Client: My target is the flagellar FliJ protein from Chromobacteriaceae: MNPPIRQLDLLLTLRRRDGEKLETELAAKRRLQERYRRNIERLEQLNAASGATAAAGHPALAMNCAGYKSHLAGLKQTQQQDLRLAEADAEVSRGRLEAARRREEQVRQLREALALDWRHQMQRAEQKRTDETAGQAWLRGRGAW

My starting design is a 63-residue minibinder: SIEEKIEKLAKEGNFDELRKIMKKNPRKYFFYMLNLVIKLMKENPDLAEKLRDFIEDFFFEIR

The two are predicted to dock like this:
């Protein structure tokens, strides 16, 4: 039996669309990771800028600066936790994309194998028809007498 | 109709009966099942995915 190649191409189109959606999702999750990383970087810069210069020579300012830096450290820790969650989520999404790519490749390989089988069947059928035609012409030449 | 029967069987998860139907005329019933996949993509994406997997696996088996 000769399954239609066109139907397999339709299934491949659906698999390709699935992969494209997963790529878009992964890209969005990677952009979220990047946003958290930038926020952490900003918090580090703020903490460095509020350092010993603001605290120098003023005990009351030193106390307020330490409280401010402690608050920044807390905010950074929250961003770091959110980054770890976003990284785990992106890793799950990457695995889904990899699985979708693998399935698409399996279906593509099936389509290629069936296309080769059909080509070989057509070549054998054409060769058999050519051999029969040549044999009939040879016999007709002799038998026409 | 056979289309309604195919849809009912897919919704019931009875892929054994769908396989029997598919074997009778794979080219004809492939189109019915593909149309059902497309219909289900909005309504029941999980079932649509299972049906796509079934169709592909069927062609894999009859190679």
């Amino acid at each position: 039996m000769n399954p239609p190649i066109r139907q397999l191409d339709l299934l491949l189109t659906l698999r390709r669309r699935d992969g494209e959606k997963l790529e878009t999702e992964l890209a969005a999750k990677r952009r979220l990771q990047e946003r958290y990383r930038r926020n952490i970087e900003r918090l580090e810069q703020l903490n460095a800028a509020s350092g010993a210069t603001a605290a120098a020579g003023h005990p009351a300012l030193a106390m307020n600066c330490a409280g401010y830096k402690s608050h920044l450290a807390g905010l950074k820790q929250t961003q770091q936790q959110d980054l770890r969650l976003a990284e785990a989520d992106a890793e799950v999404s990457r695995g889904r994309l990899e699985a979708a790519r693998r399935r698409e490749e399996q279906v593509r390989q099936l389509r290629e194998a069936l296309a080769l089988d059909w080509r070989h069947q057509m070549q054998r059928a054409e060769q058999k028809r050519t051999d029969e035609t040549a044999g009939q012409a040879w016999l007709r030449g002799r038998g026409a007498w | 109709s056979i289309e309604e029967k195919i849809e009912k069987l897919a919704k019931e998860g009875n892929f054994d009966e769908l396989r029997k139907i598919m074997k009778k005329n794979p080219r004809k019933y492939f189109f019915y099942m593909l149309n059902l996949v497309i219909k289900l993509m909005k309504e029941n994406p999980d079932l649509a995915e299972k049906l796509r997997d079934f169709i592909e696996d069927f062609f894999f088996e009859i190679r």

How does it sit on FliJ?

Consultant: This helical binder has no reliably predicted placement. All structures and binding changes here come from computation, not measurement.

Client: Trial 1 makes D53Q and E56Q, neutralizing two acids in binder helix 4. Is that a stronger binder, a weaker binder or no change?

Consultant: Predicted weaker, so the start remains our reference, the best design so far. Neither version docks convincingly, so contacts cannot explain the loss.

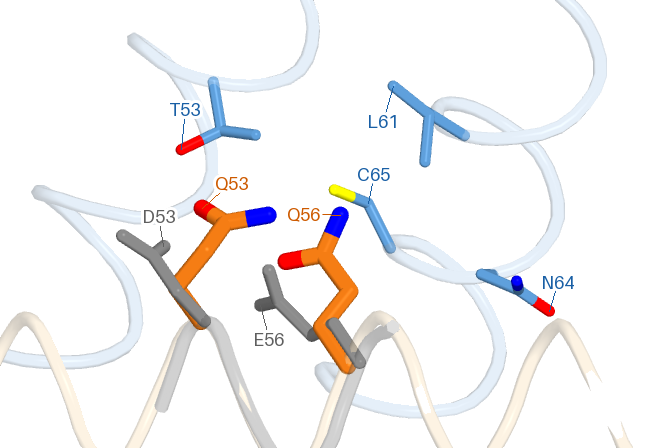
D53Q and E56Q with target T53, L61, N64 and C65; old side chains are gray, new ones orange and target residues blue. Dashes in these pictures mark polar contacts in a single prediction; the discussion ignores those that don't recur across predictions.

Client: Trial 2 changes only that aspartate, with D53P. Is it a stronger binder?

Consultant: No, it is predicted weaker and still lacks a dependable pose. Proline can disrupt a helix, though both trials also remove a possibly useful charge.

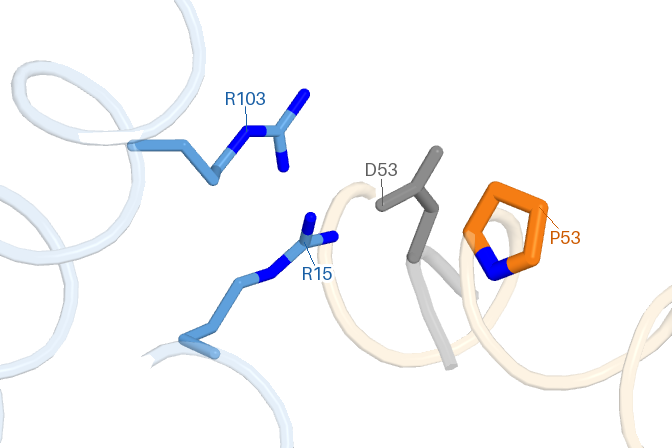
D53P with target R15 and R103.

Client: Trial 3 puts tryptophans into helices 3 and 4, with P26W and E56W. Should it keep, gain or lose binding?

Consultant: It is expected to lose binding. Placement stays uncertain, and neither mutation can be singled out.

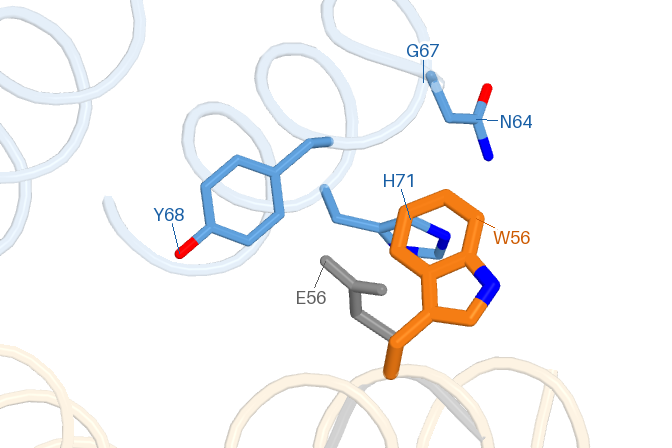
E56W with target N64, G67, Y68 and H71.

Client: Trial 4 shortens a helix 2 leucine with L18A. Stronger, weaker or unchanged?

Consultant: About unchanged in the prediction, with the pose still unresolved. The reference stays.

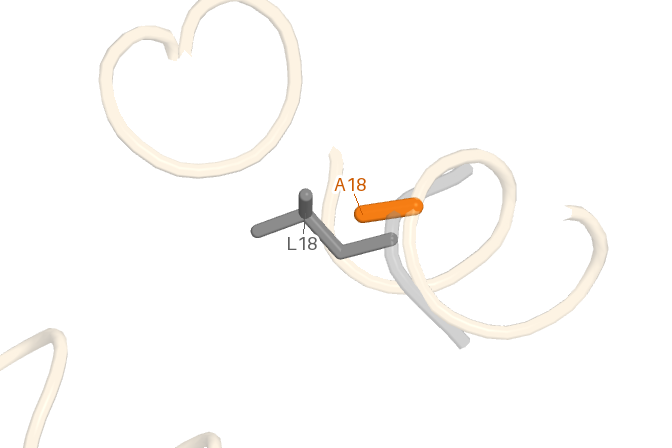
L18A, with no target residue near enough to draw.

Client: Trial 5, F59A, removes an aromatic ring from helix 4. Does it bind more strongly?

Consultant: Yes, it is predicted stronger and becomes the reference. The binder now has a credible placement, with A59 against target L110. The bulky ring may have kept the helix from settling there.

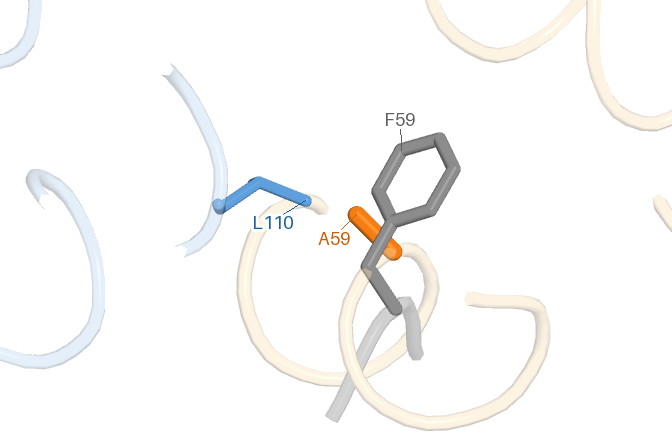
F59A with target L110.

Client: Trial 6 pairs R19K in helix 2 with I62V in helix 4. R19 has no lasting target contact, and I62 grazes target W145. Is binding kept, gained or lost?

Consultant: A gain is predicted, and both carry forward. Neither new residue consistently touches FliJ, so the contacts leave this unexplained.

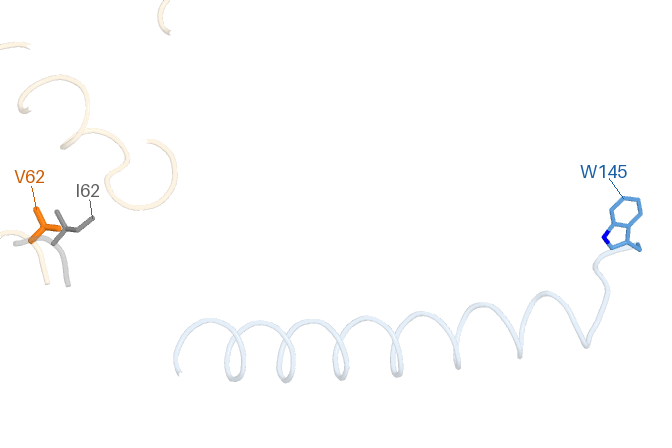
I62V with target W145.

Client: Trial 7 makes L34A and N35D in helix 3. L34 rests against target Q7 and L11, while N35 hydrogen-bonds to that glutamine. Stronger, weaker or no change?

Consultant: Essentially no predicted change, so neither is adopted. A34 retains only target Q7, while D35 keeps the hydrogen bond and adds a salt bridge to target R6. The new charge pair may offset lost packing.

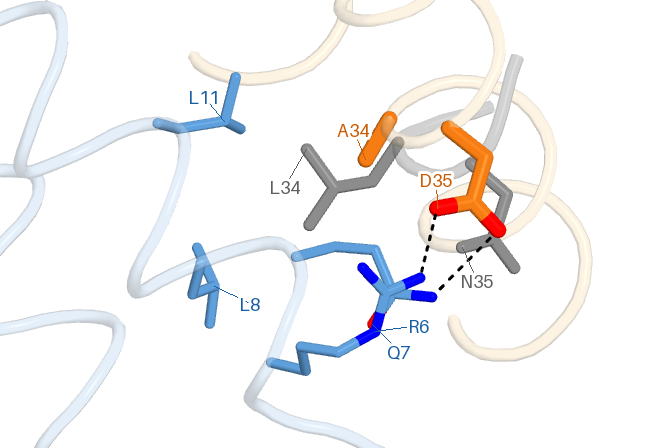
L34A and N35D with target R6, Q7, L8 and L11.

Client: Trial 8 combines F31S in helix 3 and E49K in helix 4. F31 lies against target P4 and L8; E49 has no regular partner on FliJ. Is this stronger?

Consultant: Yes, predicted stronger, and both join the reference. S31 only brushes target P4 and Q7, and K49 makes no persistent contact. Binder R52 moves from target L14 to R15, and binder M41 also leaves that leucine. Removing the ring may let the helices resettle, or the charge reversal may help.

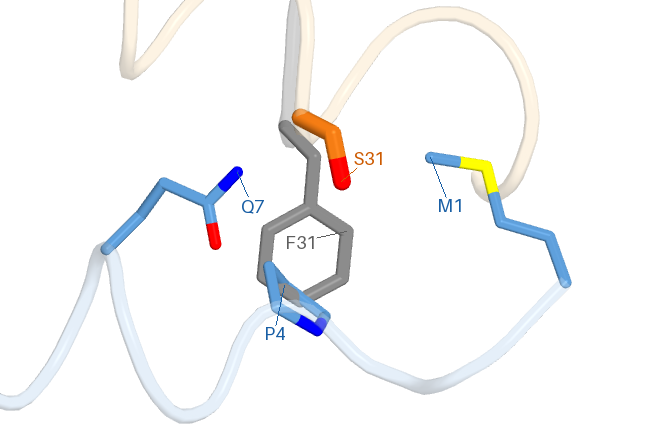
F31S with target M1, P4 and Q7.

Client: Trial 9 makes N35D and R52M. N35 skims target Q7. R52, in helix 4, forms a salt bridge with target D18 but lies against the similarly charged target R15. Does binding hold, rise or fall?

Consultant: It is expected to fall sharply, so the reference stands. No trustworthy pose remains to show why. N35D is tolerated alongside L34A in trial 7, so the combination or its surroundings may matter.

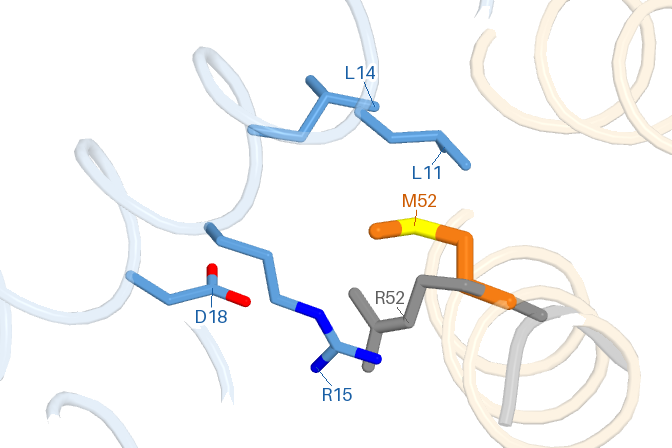
R52M with target L11, L14, R15 and D18.

Client: Trial 10 makes S31Y, L34A, R52M and R63A. S31 and R52 sit as before, L34 contacts target P4, Q7 and L8, and the terminal R63 meets target L110 and A113. Stronger, weaker or unchanged?

Consultant: Predicted weaker, so none is kept. In a shifted pose, Y31 and A34 meet target Q7, M52 meets target L14 and R15, and A63 grazes target L110 and L114. Restoring a ring at position 31 may hurt, but that is not isolated.

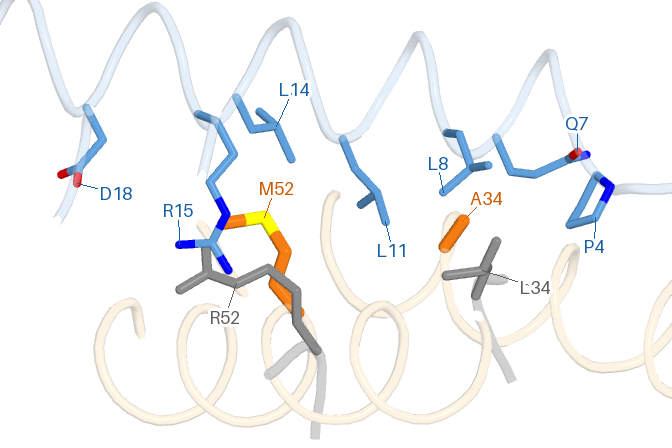
R52M and L34A with target P4, Q7, L8, L11, L14, R15 and D18.

Client: Trial 11 repeats R52M and R63A, now with K11R and L18A, which lie off the interface in helices 1 and 2. Is that a stronger binder?

Consultant: Yes, it is modelled as stronger, and all four carry forward. The pose shifts: M52 nestles against target L11, L14 and R15, while A63 brushes target L110 and W145. Binder R27 gains a hydrogen bond to the backbone of target N2; binder R11 and A18 remain uninvolved. Methionine plausibly suits the leucine patch and removes repulsion between arginines, but trials 9 and 10 show that any benefit depends on the accompanying mutations.

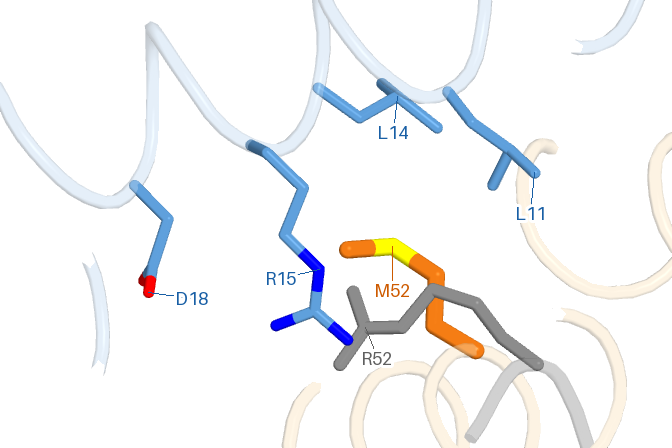
R52M with target L11, L14, R15 and D18.

Client: Trial 12 is R27A in helix 3. The arginine touches target M1 and P4 and hydrogen-bonds to target N2. Should binding be kept, gained or lost?

Consultant: A large loss is expected, and the placement becomes uncertain, so R27 stays. Its long, polar side chain probably anchors FliJ's N-terminal loop in a way alanine cannot.

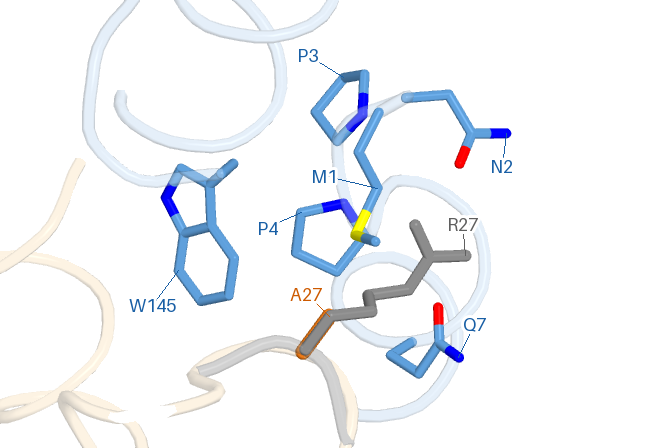
R27A with target M1, N2, P3, P4, Q7 and W145.

Client: Trial 13 makes D53S, E56F, D57P and A63E. In helix 4, D53 forms a salt bridge with target R15, D57 with target R103, and E56 with both. A63 lightly touches target L110 and W145. Stronger, weaker or no change?

Consultant: Predicted far weaker, without a reliable pose, and not adopted. Removing three acids facing two arginines is a likely cause, though proline may also distort the helix.

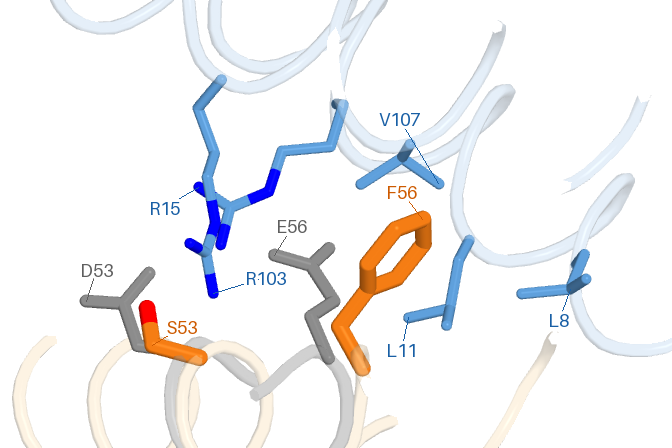
E56F and D53S with target L8, L11, R15, R103 and V107.

Client: Trial 14 is E56W alone. Besides its salt bridges, E56 contacts target L11 and V107. Does tryptophan bind more strongly?

Consultant: No, predicted binding is far weaker and the docking is unresolved, so E56 stays. Tryptophan cannot balance the arginines' charge and may be too bulky here.

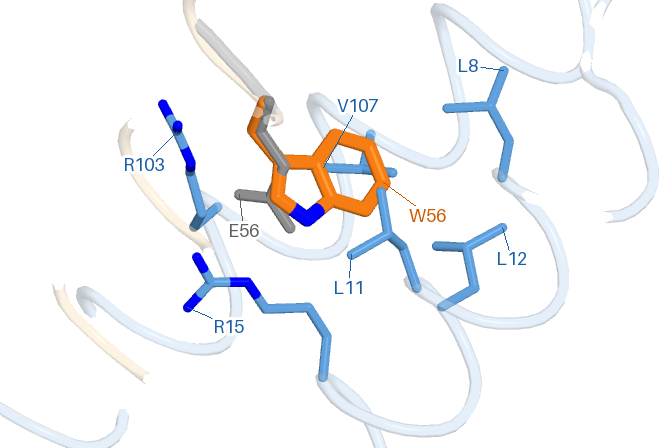
E56W with target L8, L11, L12, R15, R103 and V107.

Client: Trial 15 makes R27K and D57T, changing the residues that hold target N2 and R103, respectively. Does it keep, gain or lose binding?

Consultant: It is expected to lose heavily, leaving the reference unchanged. No clear pose emerges. Lysine keeps the charge but may miss arginine's hydrogen bonds, while threonine cannot form the salt bridge. Either could be responsible.

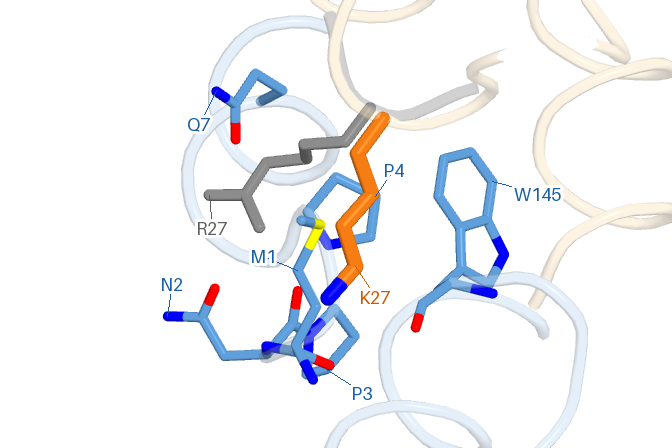
R27K with target M1, N2, P3, P4, Q7 and W145.

Client: Trial 16 trims helix 3 with L34A and I38V. L34 now contacts target Q7, L10 and L11; I38 just reaches target L10 and L14. Stronger, weaker or unchanged?

Consultant: Predicted stronger, and this becomes the reference. A34 touches target Q7, and V38 rests on target L10. Binder F30, S31 and M41 gain packing against target L8, Q7 and L14, respectively. Smaller side chains may let the helix sit closer, although the earlier combinations containing L34A bring no gain.

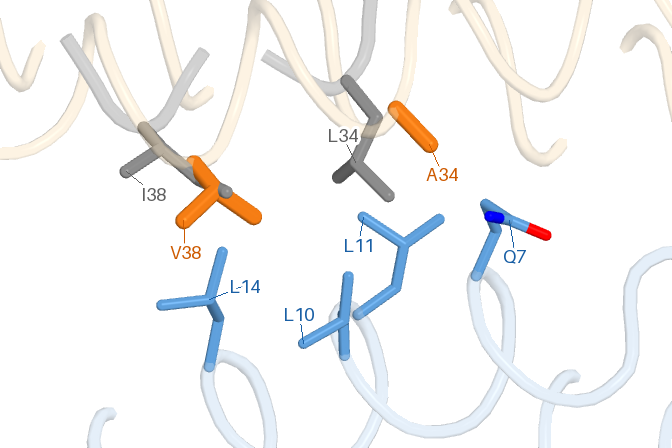
L34A and I38V with target Q7, L10, L11 and L14.

Client: Trial 17 makes R27V, V38W, M52Q and E56Y. The old residues hold, in order, the target's N-terminal loop, its L10, its L11 and L14 patch, and its R15 and R103. Is this stronger?

Consultant: No, it is predicted far weaker and is dropped. The binder sits differently: V27 meets target Q109 and L110, W38 meets target H120 and R124, and Q52 and Y56 hydrogen-bond to target D117. These contacts apparently cannot replace the lost anchors.

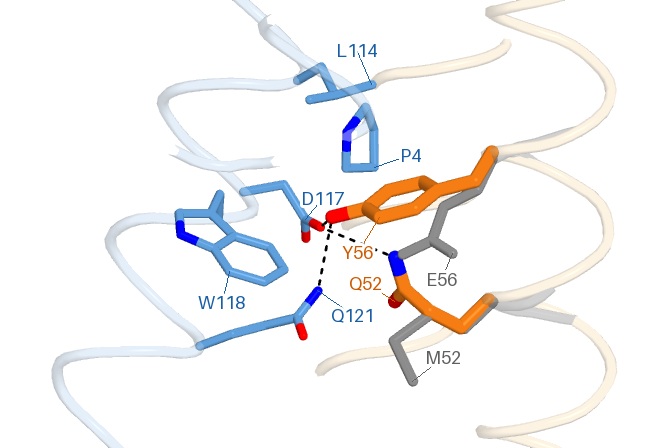
E56Y and M52Q with target P4, L114, D117, W118 and Q121.

Client: Which design is best overall?

Consultant: The one from trial 16, predicted to bind far better than the start, with a confidently modelled interface. It carries K11R, L18A, R19K, F31S, L34A, I38V, E49K, R52M, F59A, I62V and R63A.

Its sequence is: SIEEKIEKLAREGNFDEAKKIMKKNPRKYFSYMANLVVKLMKENPDLAKKLMDFIEDFAFEVA

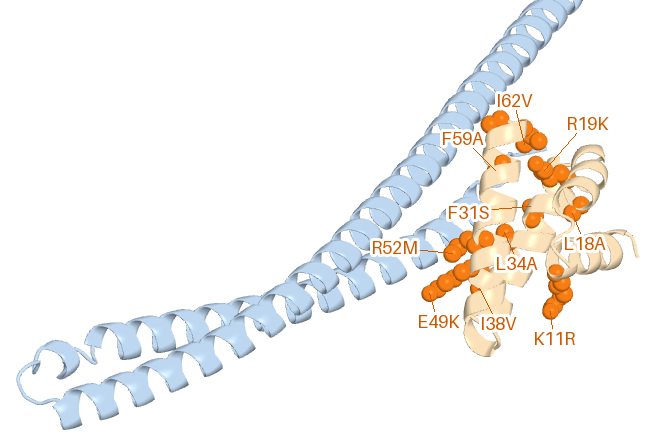
The final complex, with the target pale blue, the binder pale orange and side chains that differ from the start as orange spheres.

Client: What does this target want from a binder?

Consultant: The predictions favor an interface built from binder helices 3 and 4, with arginine at position 27 to hydrogen-bond to target N2 and acids at 53, 56 and 57 facing target R15 and R103. Binder K49 adds a salt bridge to target D18.

They also favor nonpolar packing: binder F30, V38, M41, M52 and I55 cover the leucine patch of target L8, L10, L11 and L14, while binder F60 covers target Q106, V107 and L110. Small side chains suit binder positions 31, 34 and 59, though only F59A is tested alone.

They argue against shortening R27 to alanine, putting an aromatic residue at 56, or trading the helix 4 acids for neutral residues or proline.